Designing an antibody against argininosuccinate lyase from Devosia

The target is a Devosia protein annotated as argininosuccinate lyase, possibly just one domain of it. The binder is an antibody Fv with a heavy chain (HC) and a light chain (LC), each numbered sequentially.

Target sequence: MNTIIKGGAAALVLLGSALPVAAEDVYFTLYNESNRSLHYFYASPSNSTSWGPDLLRGGYTLRAGYNGTVTIADDSTECYYDFKFIMGDRSETVVNEINICDLGSYTIYD

Starting design: VH: QVQLQQSGAELVKPGASVKISCKASGYTFTNYFMNWVKQRPGKGLEWIGQIYPEDDEINYNGKFKGKATLTADKSSSTAYMQFSSLTSEDSAVYFCARIPLKPEDTEAYWGQGTTLTVSS VL: DIQMTQTTSSLSASLGDRVSISCRASQDISNELNWYQQKPDGTVKLLIHYTSNLASGVPSRFSGSGFGTDYSLTITNLEQEDIATYFCQQGKKLPLTFGAGTKLEIK

Co-folded model of the target and the binder:
């Protein structure tokens, strides 16, 4: 609300909408519709200068034609993230400015 | 403690086939690529290829396609490399290796090497 | 394929010296460079991964640096146990490729 209106009424309106938004984990489905296995997946806020750790923990890979649930639990409140995918043949794809707050799924293509 | 134990030295005639083994212990065999590397005196190190034992995903150096065949046995944690139609150019020391491929990997492991001699 | 060039094939130095070994890639490898030590008995171990990260159990007198196509391994306070051949290896693209090696000798 950009400072629009009256003193007392504005305070009541803000009470309903002013609850702090905790940093919540973000979940989405990742589909691999490429012809290669996904071996490494990095995601970080677009305003970050570092990638952080691989999200495919414990040596997990996402085979061609399969899908899995991704959890982003880095305590950030940012919505815009950069993704980096590294396939089993070492080919790399970077996609910038993905709105993960609106994301139900994401699909990797060839 | 991680160990890659390779099979022993081989002396073979041209045209033969050979299968070299690499038994892994001390880590989860299926979670990492196993690499194979050739070393000839004066020629340095050449990467042959790699296998991902969980699903048998294989990447070959094109120079070795049709020459080397990589396999893995998950139940015995053993990787294999088979050569066919051997020539004197195949005489070398061959290593299996787990090579770090991402920034957070801090570990590499190399087998002791297997000497292959192809002699008429 | 990415070619890895170590222009110095052998290097002689004295105990206690500081030496540097250069490695150049034919294209940008984005710091995806490892250094290995091969002892005279043929055993190979990792020294440095991802340009500058010291591998477990490797003495702090080893260090790595570089950017883009140009990389180096530095050894300070050279010791007798450092007699070995040193290889660089890029991990950016398949096939993985190695430098030809630099043999370090103590004079």

The site spans strands bearing His39, Tyr40, Arg90 and Glu92, and loops bearing Asp54, Gly58, Gly59, Thr61, Arg63, Gly88 and Asp89. Every structure and effect on binding described here is a computed estimate, and none has been measured. Each candidate is built on, and compared with, the best design so far, called the template.

1. In your opinion, does HC E57N push affinity up or down? Far down, the prediction says. In the template, HC Glu57 of CDR-H2 lies against the target's His39 and hydrogen-bonds to it. With asparagine, no reliable binding arrangement emerges. The shorter, uncharged side chain may be a poor partner for the histidine ring, though there are no trustworthy new contacts to confirm this.

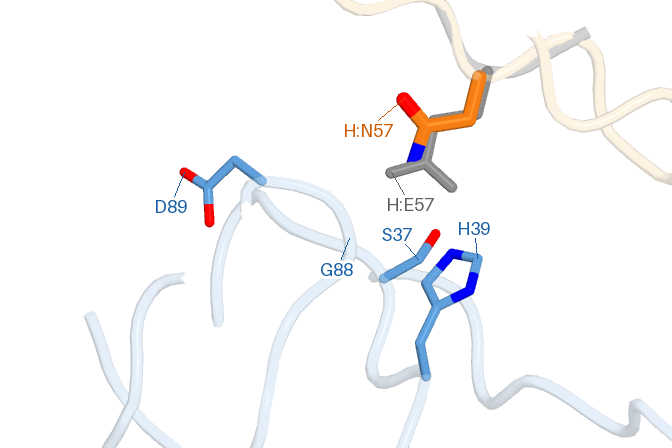
HC E57N near the target's Ser37, His39, Gly88 and Asp89, with the variant laid onto the earlier pose, the old side chain gray, the new one orange and target residues blue. The close-ups each come from a single predicted structure, whose polar contacts are dashed; the description keeps to bonds found in a majority of the models.

2. What happens to binding when the binder carries HC F33M + E57L? It is predicted to deteriorate sharply. HC Phe33 of CDR-H1 normally rests on the target's His39 and Gly88, so both changes affect partners of His39. Methionine lacks the flat ring, and leucine cannot make the glutamate's hydrogen bond. Again the complex cannot be modelled with confidence, and the blame cannot be divided between the changes.

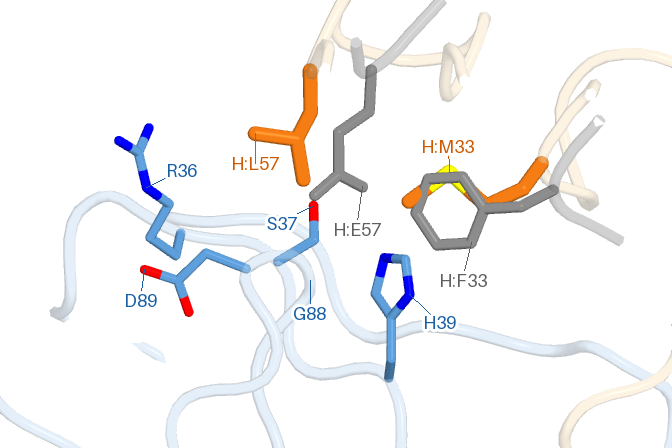
HC F33M + E57L near the target's Arg36, Ser37, His39, Gly88 and Asp89.

3. Would HC L101F tighten or loosen the grip on the target? Tighten it, as modelled. HC Leu101, in CDR-H3, offers only a backbone hydrogen bond to the target's Arg90. Phenylalanine instead nestles against His39, Tyr40, Ile86, Gly88 and Arg90, a patch that plausibly suits a broad, nonpolar ring. HC Gln50 gains a hydrogen bond to the Gly88 backbone as HC Asn59 loses one, and the HC Pro100 backbone and LC Leu96 now engage Arg90. The salt bridges from HC Lys102 to target Asp54 and from LC Glu32 to target Arg90 disappear, apparently an affordable price. This candidate becomes the template.

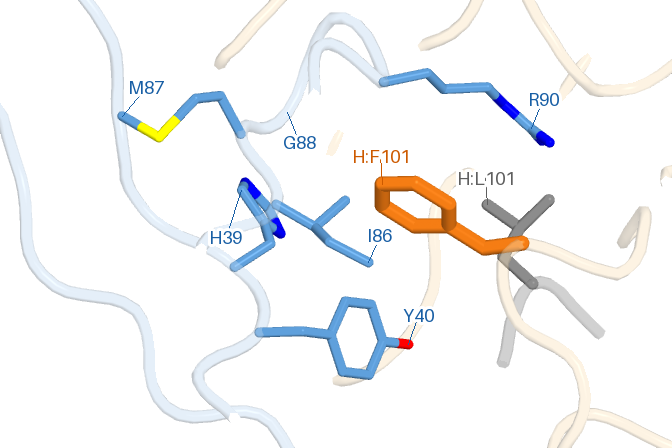
HC L101F with the target's His39, Tyr40, Ile86, Met87, Gly88 and Arg90.

4. Can you tell whether binding gets worse or better with LC G91Q? Worse, according to the prediction. LC Gly91, in CDR-L3, hydrogen-bonds through its backbone to the target's Arg90, whereas glutamine only grazes that residue. Having no side chain probably lets glycine bring its backbone close to the arginine, so the added bulk costs a bond even though it is polar.

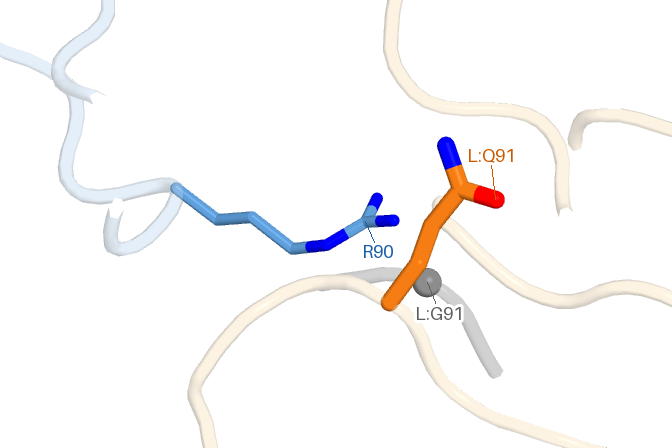
LC G91Q beside the target's Arg90.

5. Is the HC N31S version a better binder than the template? No, they are predicted to be on par. HC Asn31 of CDR-H1 leans on the target's Gly59, while the smaller serine just brushes Gly58. That light loop contact seems to contribute little, and the template stays.

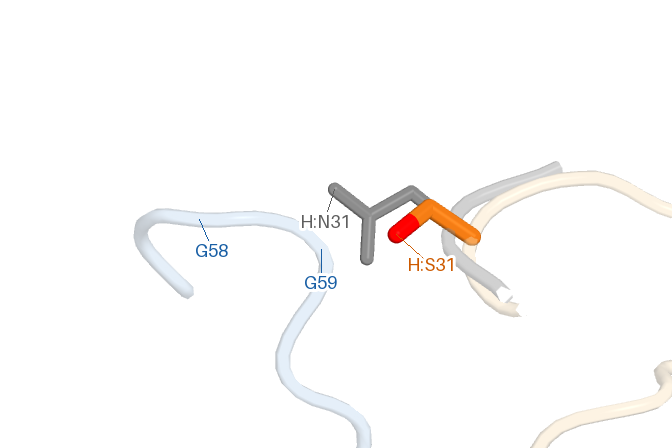
HC N31S near the target's Gly58 and Gly59.

6. Which way would you say HC Y52S + F101L moves affinity? Down, by a large computed margin. In the template, HC Tyr52 of CDR-H2 covers the target's His39 and Thr61 and hydrogen-bonds to the Gly59 backbone, while HC Phe101 occupies its patch. Without these rings the antibody binds in a different pose, with HC Ser52 touching and hydrogen-bonding to target Tyr60, and the HC Leu101 backbone bonding to His39. Losing both surfaces around His39 may unseat the binder, but neither change is tested alone here.

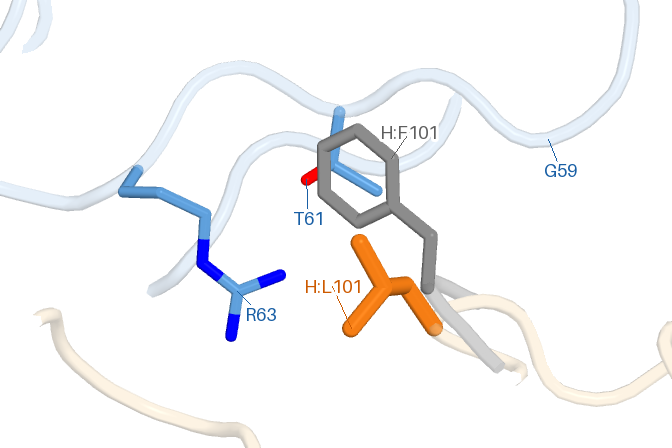
HC F101L, with the old binder laid onto the new pose and the target's Gly59, Thr61 and Arg63 drawn.

7. How does binding respond to HC N31R + K102E? It is predicted to improve. HC Arg31 lies against the target's Tyr60, where asparagine touched Gly59. In CDR-H3, HC Lys102 contacted target Tyr40 and Ile86; glutamate keeps the Tyr40 contact and hydrogen-bonds to Tyr42, whose hydroxyl is a natural partner for a carboxylate. HC Glu104 also settles against Tyr40, despite coming near the like-charged target Asp54. Either change could account for the gain, and both enter the template.

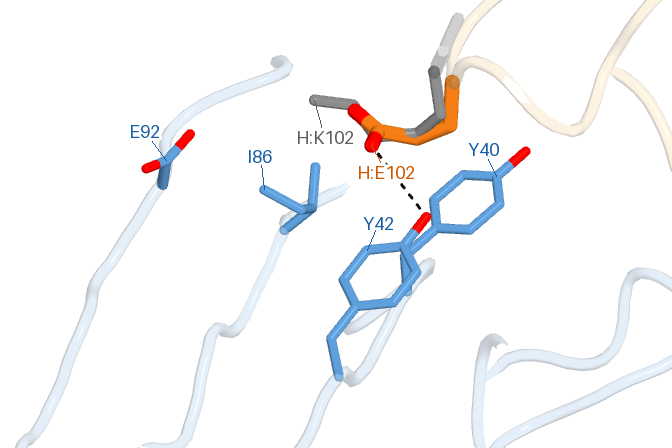
HC K102E with the target's Tyr40, Tyr42, Ile86 and Glu92.

8. Would HC F101E strengthen or weaken the hold? Weaken it greatly, in the model. Glutamate touches the target's Tyr40 and hydrogen-bonds to it, but gives up the ring's contacts with His39, Ile86, Gly88 and Arg90. HC Glu104 also loses its Tyr40 contact and its bond to Tyr42. A charged group is probably a poor fit for this partly nonpolar patch, even with Arg90 nearby.

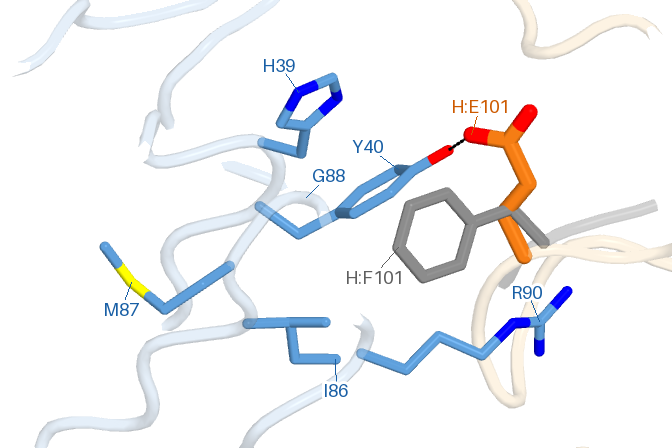
HC F101E with the target's His39, Tyr40, Ile86, Met87, Gly88 and Arg90.

9. Does binding get worse or better with HC D105W? Worse is the computed answer. HC Asp105, in CDR-H3, scarcely reaches the target's Tyr40, and tryptophan does no better. Its neighbor HC Glu104 meanwhile comes away from Tyr40 and from Asp54. The large ring may disturb the loop without finding a surface of its own.

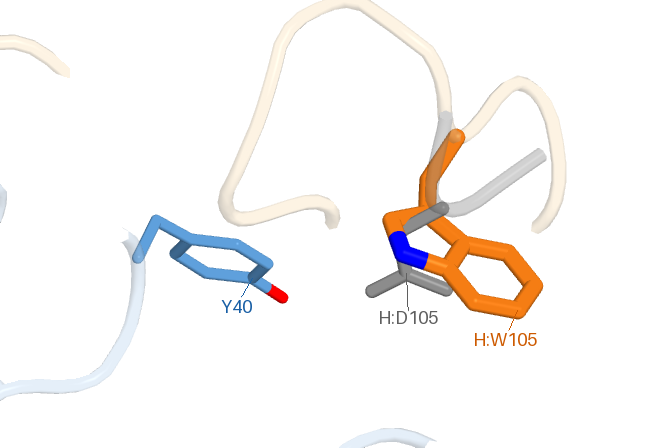
HC D105W near the target's Tyr40.

10. Does HC F101L make a better binder than the template? No, the two are expected to bind about equally. Leucine gives up the target's His39, Tyr40, Ile86 and Gly88, but still touches Arg90 and bonds to it through the backbone. HC Asn59 replaces HC Gln50 in bonding to Gly88, and HC Arg31 and Glu102 add contacts with Gly59 and Tyr42. These gains may offset the losses, which include the HC Pro100 bond to Arg90. The ring's advantage in candidate 3 thus seems to depend on its surroundings. The template keeps phenylalanine.

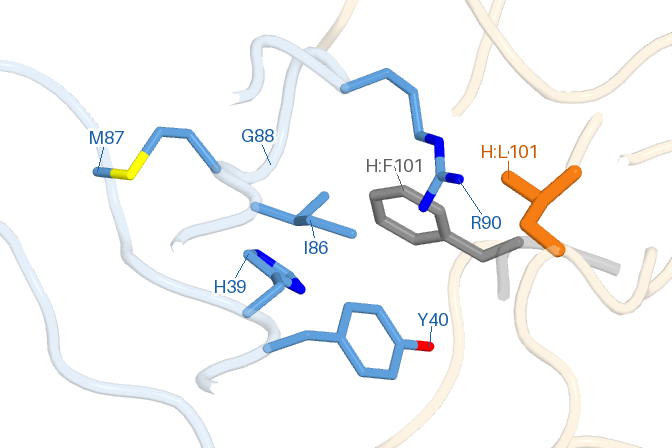
HC F101L with the target's His39, Tyr40, Ile86, Met87, Gly88 and Arg90.

11. What is your view: does HC F101A + LC G91Y raise or lower affinity? It lowers the predicted affinity steeply. Neither new residue holds a lasting contact, so the ring's packing and the glycine's bond to target Arg90 both vanish. The pose shifts, and HC Gln50 and Glu104 lose their hydrogen bonds to target Gly88 and Tyr42. Alanine is probably too small and tyrosine too bulky, although their separate effects are unknown.

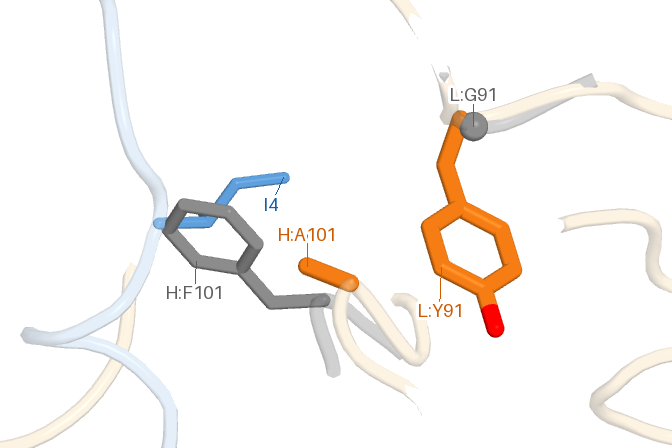
HC F101A + LC G91Y, with the old binder laid onto the new pose and the target's Ile4 drawn.

12. What becomes of binding with HC F33S + E104Y? Modelled binding deteriorates badly. In the template, HC Phe33 rests on the target's His39 and Gly88, and HC Glu104 lies against Tyr40 and Tyr42, hydrogen-bonding to the latter. Neither replacement stays in contact. HC Phe101 loses His39, and the HC Gln50 and Pro100 bonds go too. New hydrogen bonds from HC Glu54 and Asp55 to target Arg63 and His39 do not appear to compensate, nor does removing a negative charge near target Asp54. Either change could be responsible.

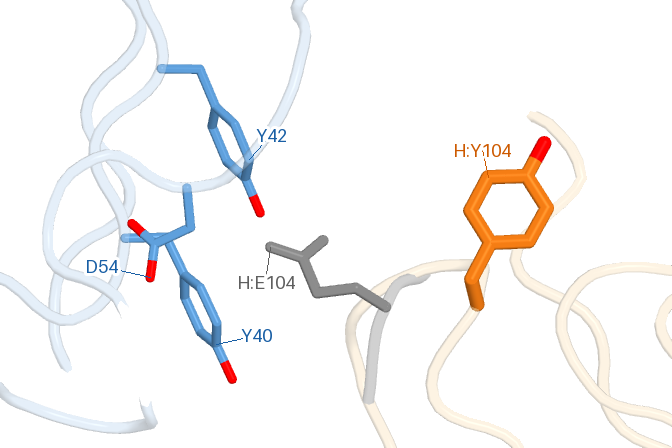
HC E104Y with the target's Tyr40, Tyr42 and Asp54.

13. Would HC I99L tighten or loosen the grip? The prediction is that it tightens it. HC Ile99, at the start of CDR-H3, hardly meets the target's Arg90, and leucine has no consistent target contact. The differences lie further along the loop: HC Phe101 gains a backbone hydrogen bond to target Tyr40, and HC Pro103 settles onto Tyr40 and Tyr42, while HC Glu102 lets go of both. Moving the side chain's branch away from the backbone may let the loop sit more favorably. This candidate becomes the template.

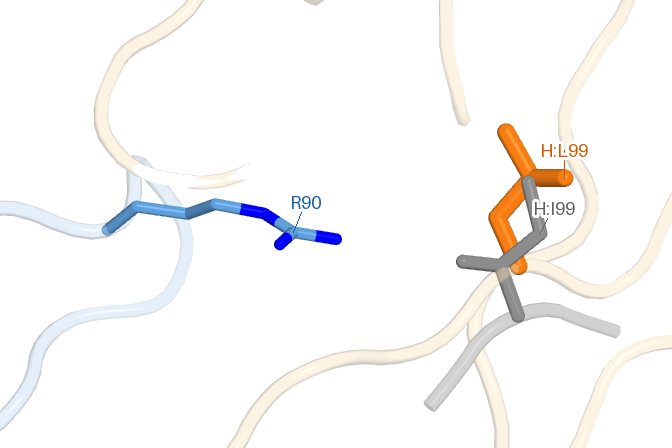
HC I99L near the target's Arg90.

14. Can you say whether HC Y52F makes binding worse or better? Most likely neither, going by the prediction. Phenylalanine covers the target's His39 and Thr61 just as tyrosine does, and HC Glu57 gains a hydrogen bond to target Ser37. The tyrosine makes no hydrogen bond in this template, which suggests its hydroxyl is dispensable. The template is unchanged.

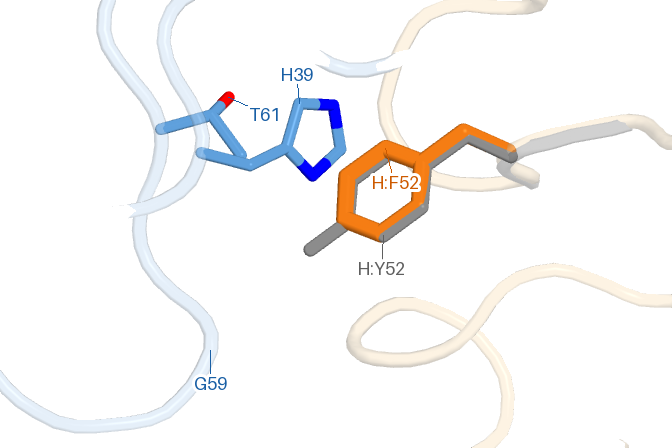
HC Y52F with the target's His39, Gly59 and Thr61.

15. With HC Leu99 in place, is the HC F101L version a better binder than the template? No, it is predicted to be a much poorer one. Leucine still touches the target's His39, Tyr40 and Arg90, but misses Ile86 and Gly88, and its backbone bond switches from Tyr40 to Arg90. HC Pro103 leaves both target tyrosines and HC Glu104 leaves Tyr40, while HC Glu102 returns to them. The loop arrangement gained with Leu99 seems to need the ring, which would explain why a change tolerated in candidate 10 is costly here.

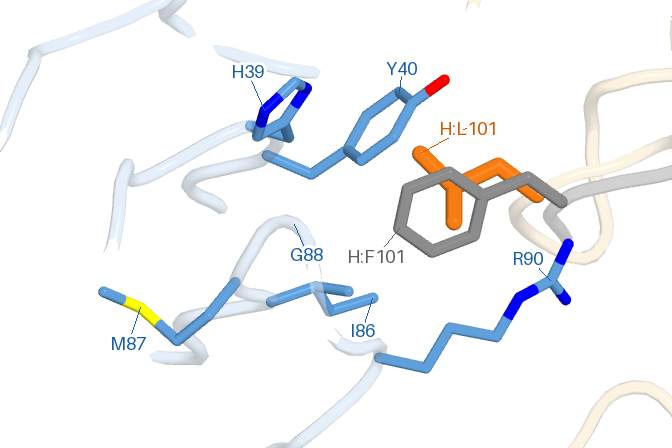
HC F101L with the target's His39, Tyr40, Ile86, Met87, Gly88 and Arg90.

The best design overall is candidate 13, carrying HC N31R + I99L + L101F + K102E. It is predicted to bind far better than the starting design, with a confidently modelled interface.

Final design: VH: QVQLQQSGAELVKPGASVKISCKASGYTFTRYFMNWVKQRPGKGLEWIGQIYPEDDEINYNGKFKGKATLTADKSSSTAYMQFSSLTSEDSAVYFCARLPFEPEDTEAYWGQGTTLTVSS VL: DIQMTQTTSSLSASLGDRVSISCRASQDISNELNWYQQKPDGTVKLLIHYTSNLASGVPSRFSGSGFGTDYSLTITNLEQEDIATYFCQQGKKLPLTFGAGTKLEIK

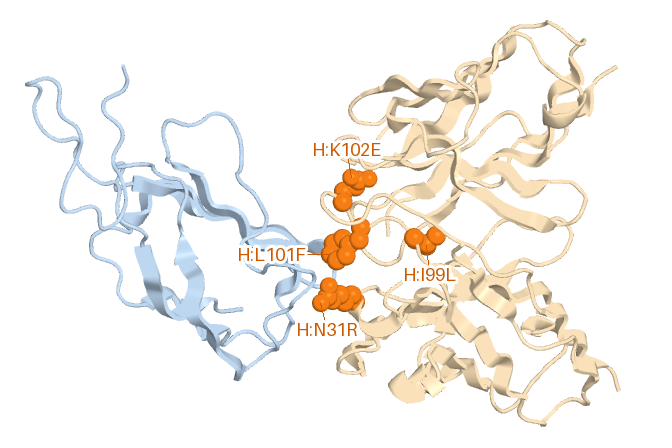
The whole final complex, with the target pale blue, the binder pale orange and side chains that differ from the start as orange spheres.

The predictions favor a binder that surrounds the target's His39 and Arg90 and covers Tyr40 and Tyr42. At the center, they favor phenylalanine at HC 101, spanning His39, Tyr40, Ile86, Gly88 and Arg90, with leucine at HC 99 apparently positioning the loop. His39 is also served by glutamate at HC 57 and by rings at HC 52, where tyrosine or phenylalanine will do, and HC 33, whose ring is only ever replaced alongside another change. Arg90 takes backbone hydrogen bonds from HC Pro100 and LC Gly91, with LC Leu94 and Leu96 packed against it. HC Pro103 and Glu104 cover the tyrosines, and HC Arg31 and Glu102 are favored as a pair.

The predictions argue against a charge at HC 101, asparagine at HC 57, bulk at LC 91, tryptophan at HC 105, and combinations that strip rings from around His39. They also caution that a change tolerated in one template can be costly once a neighbor has changed.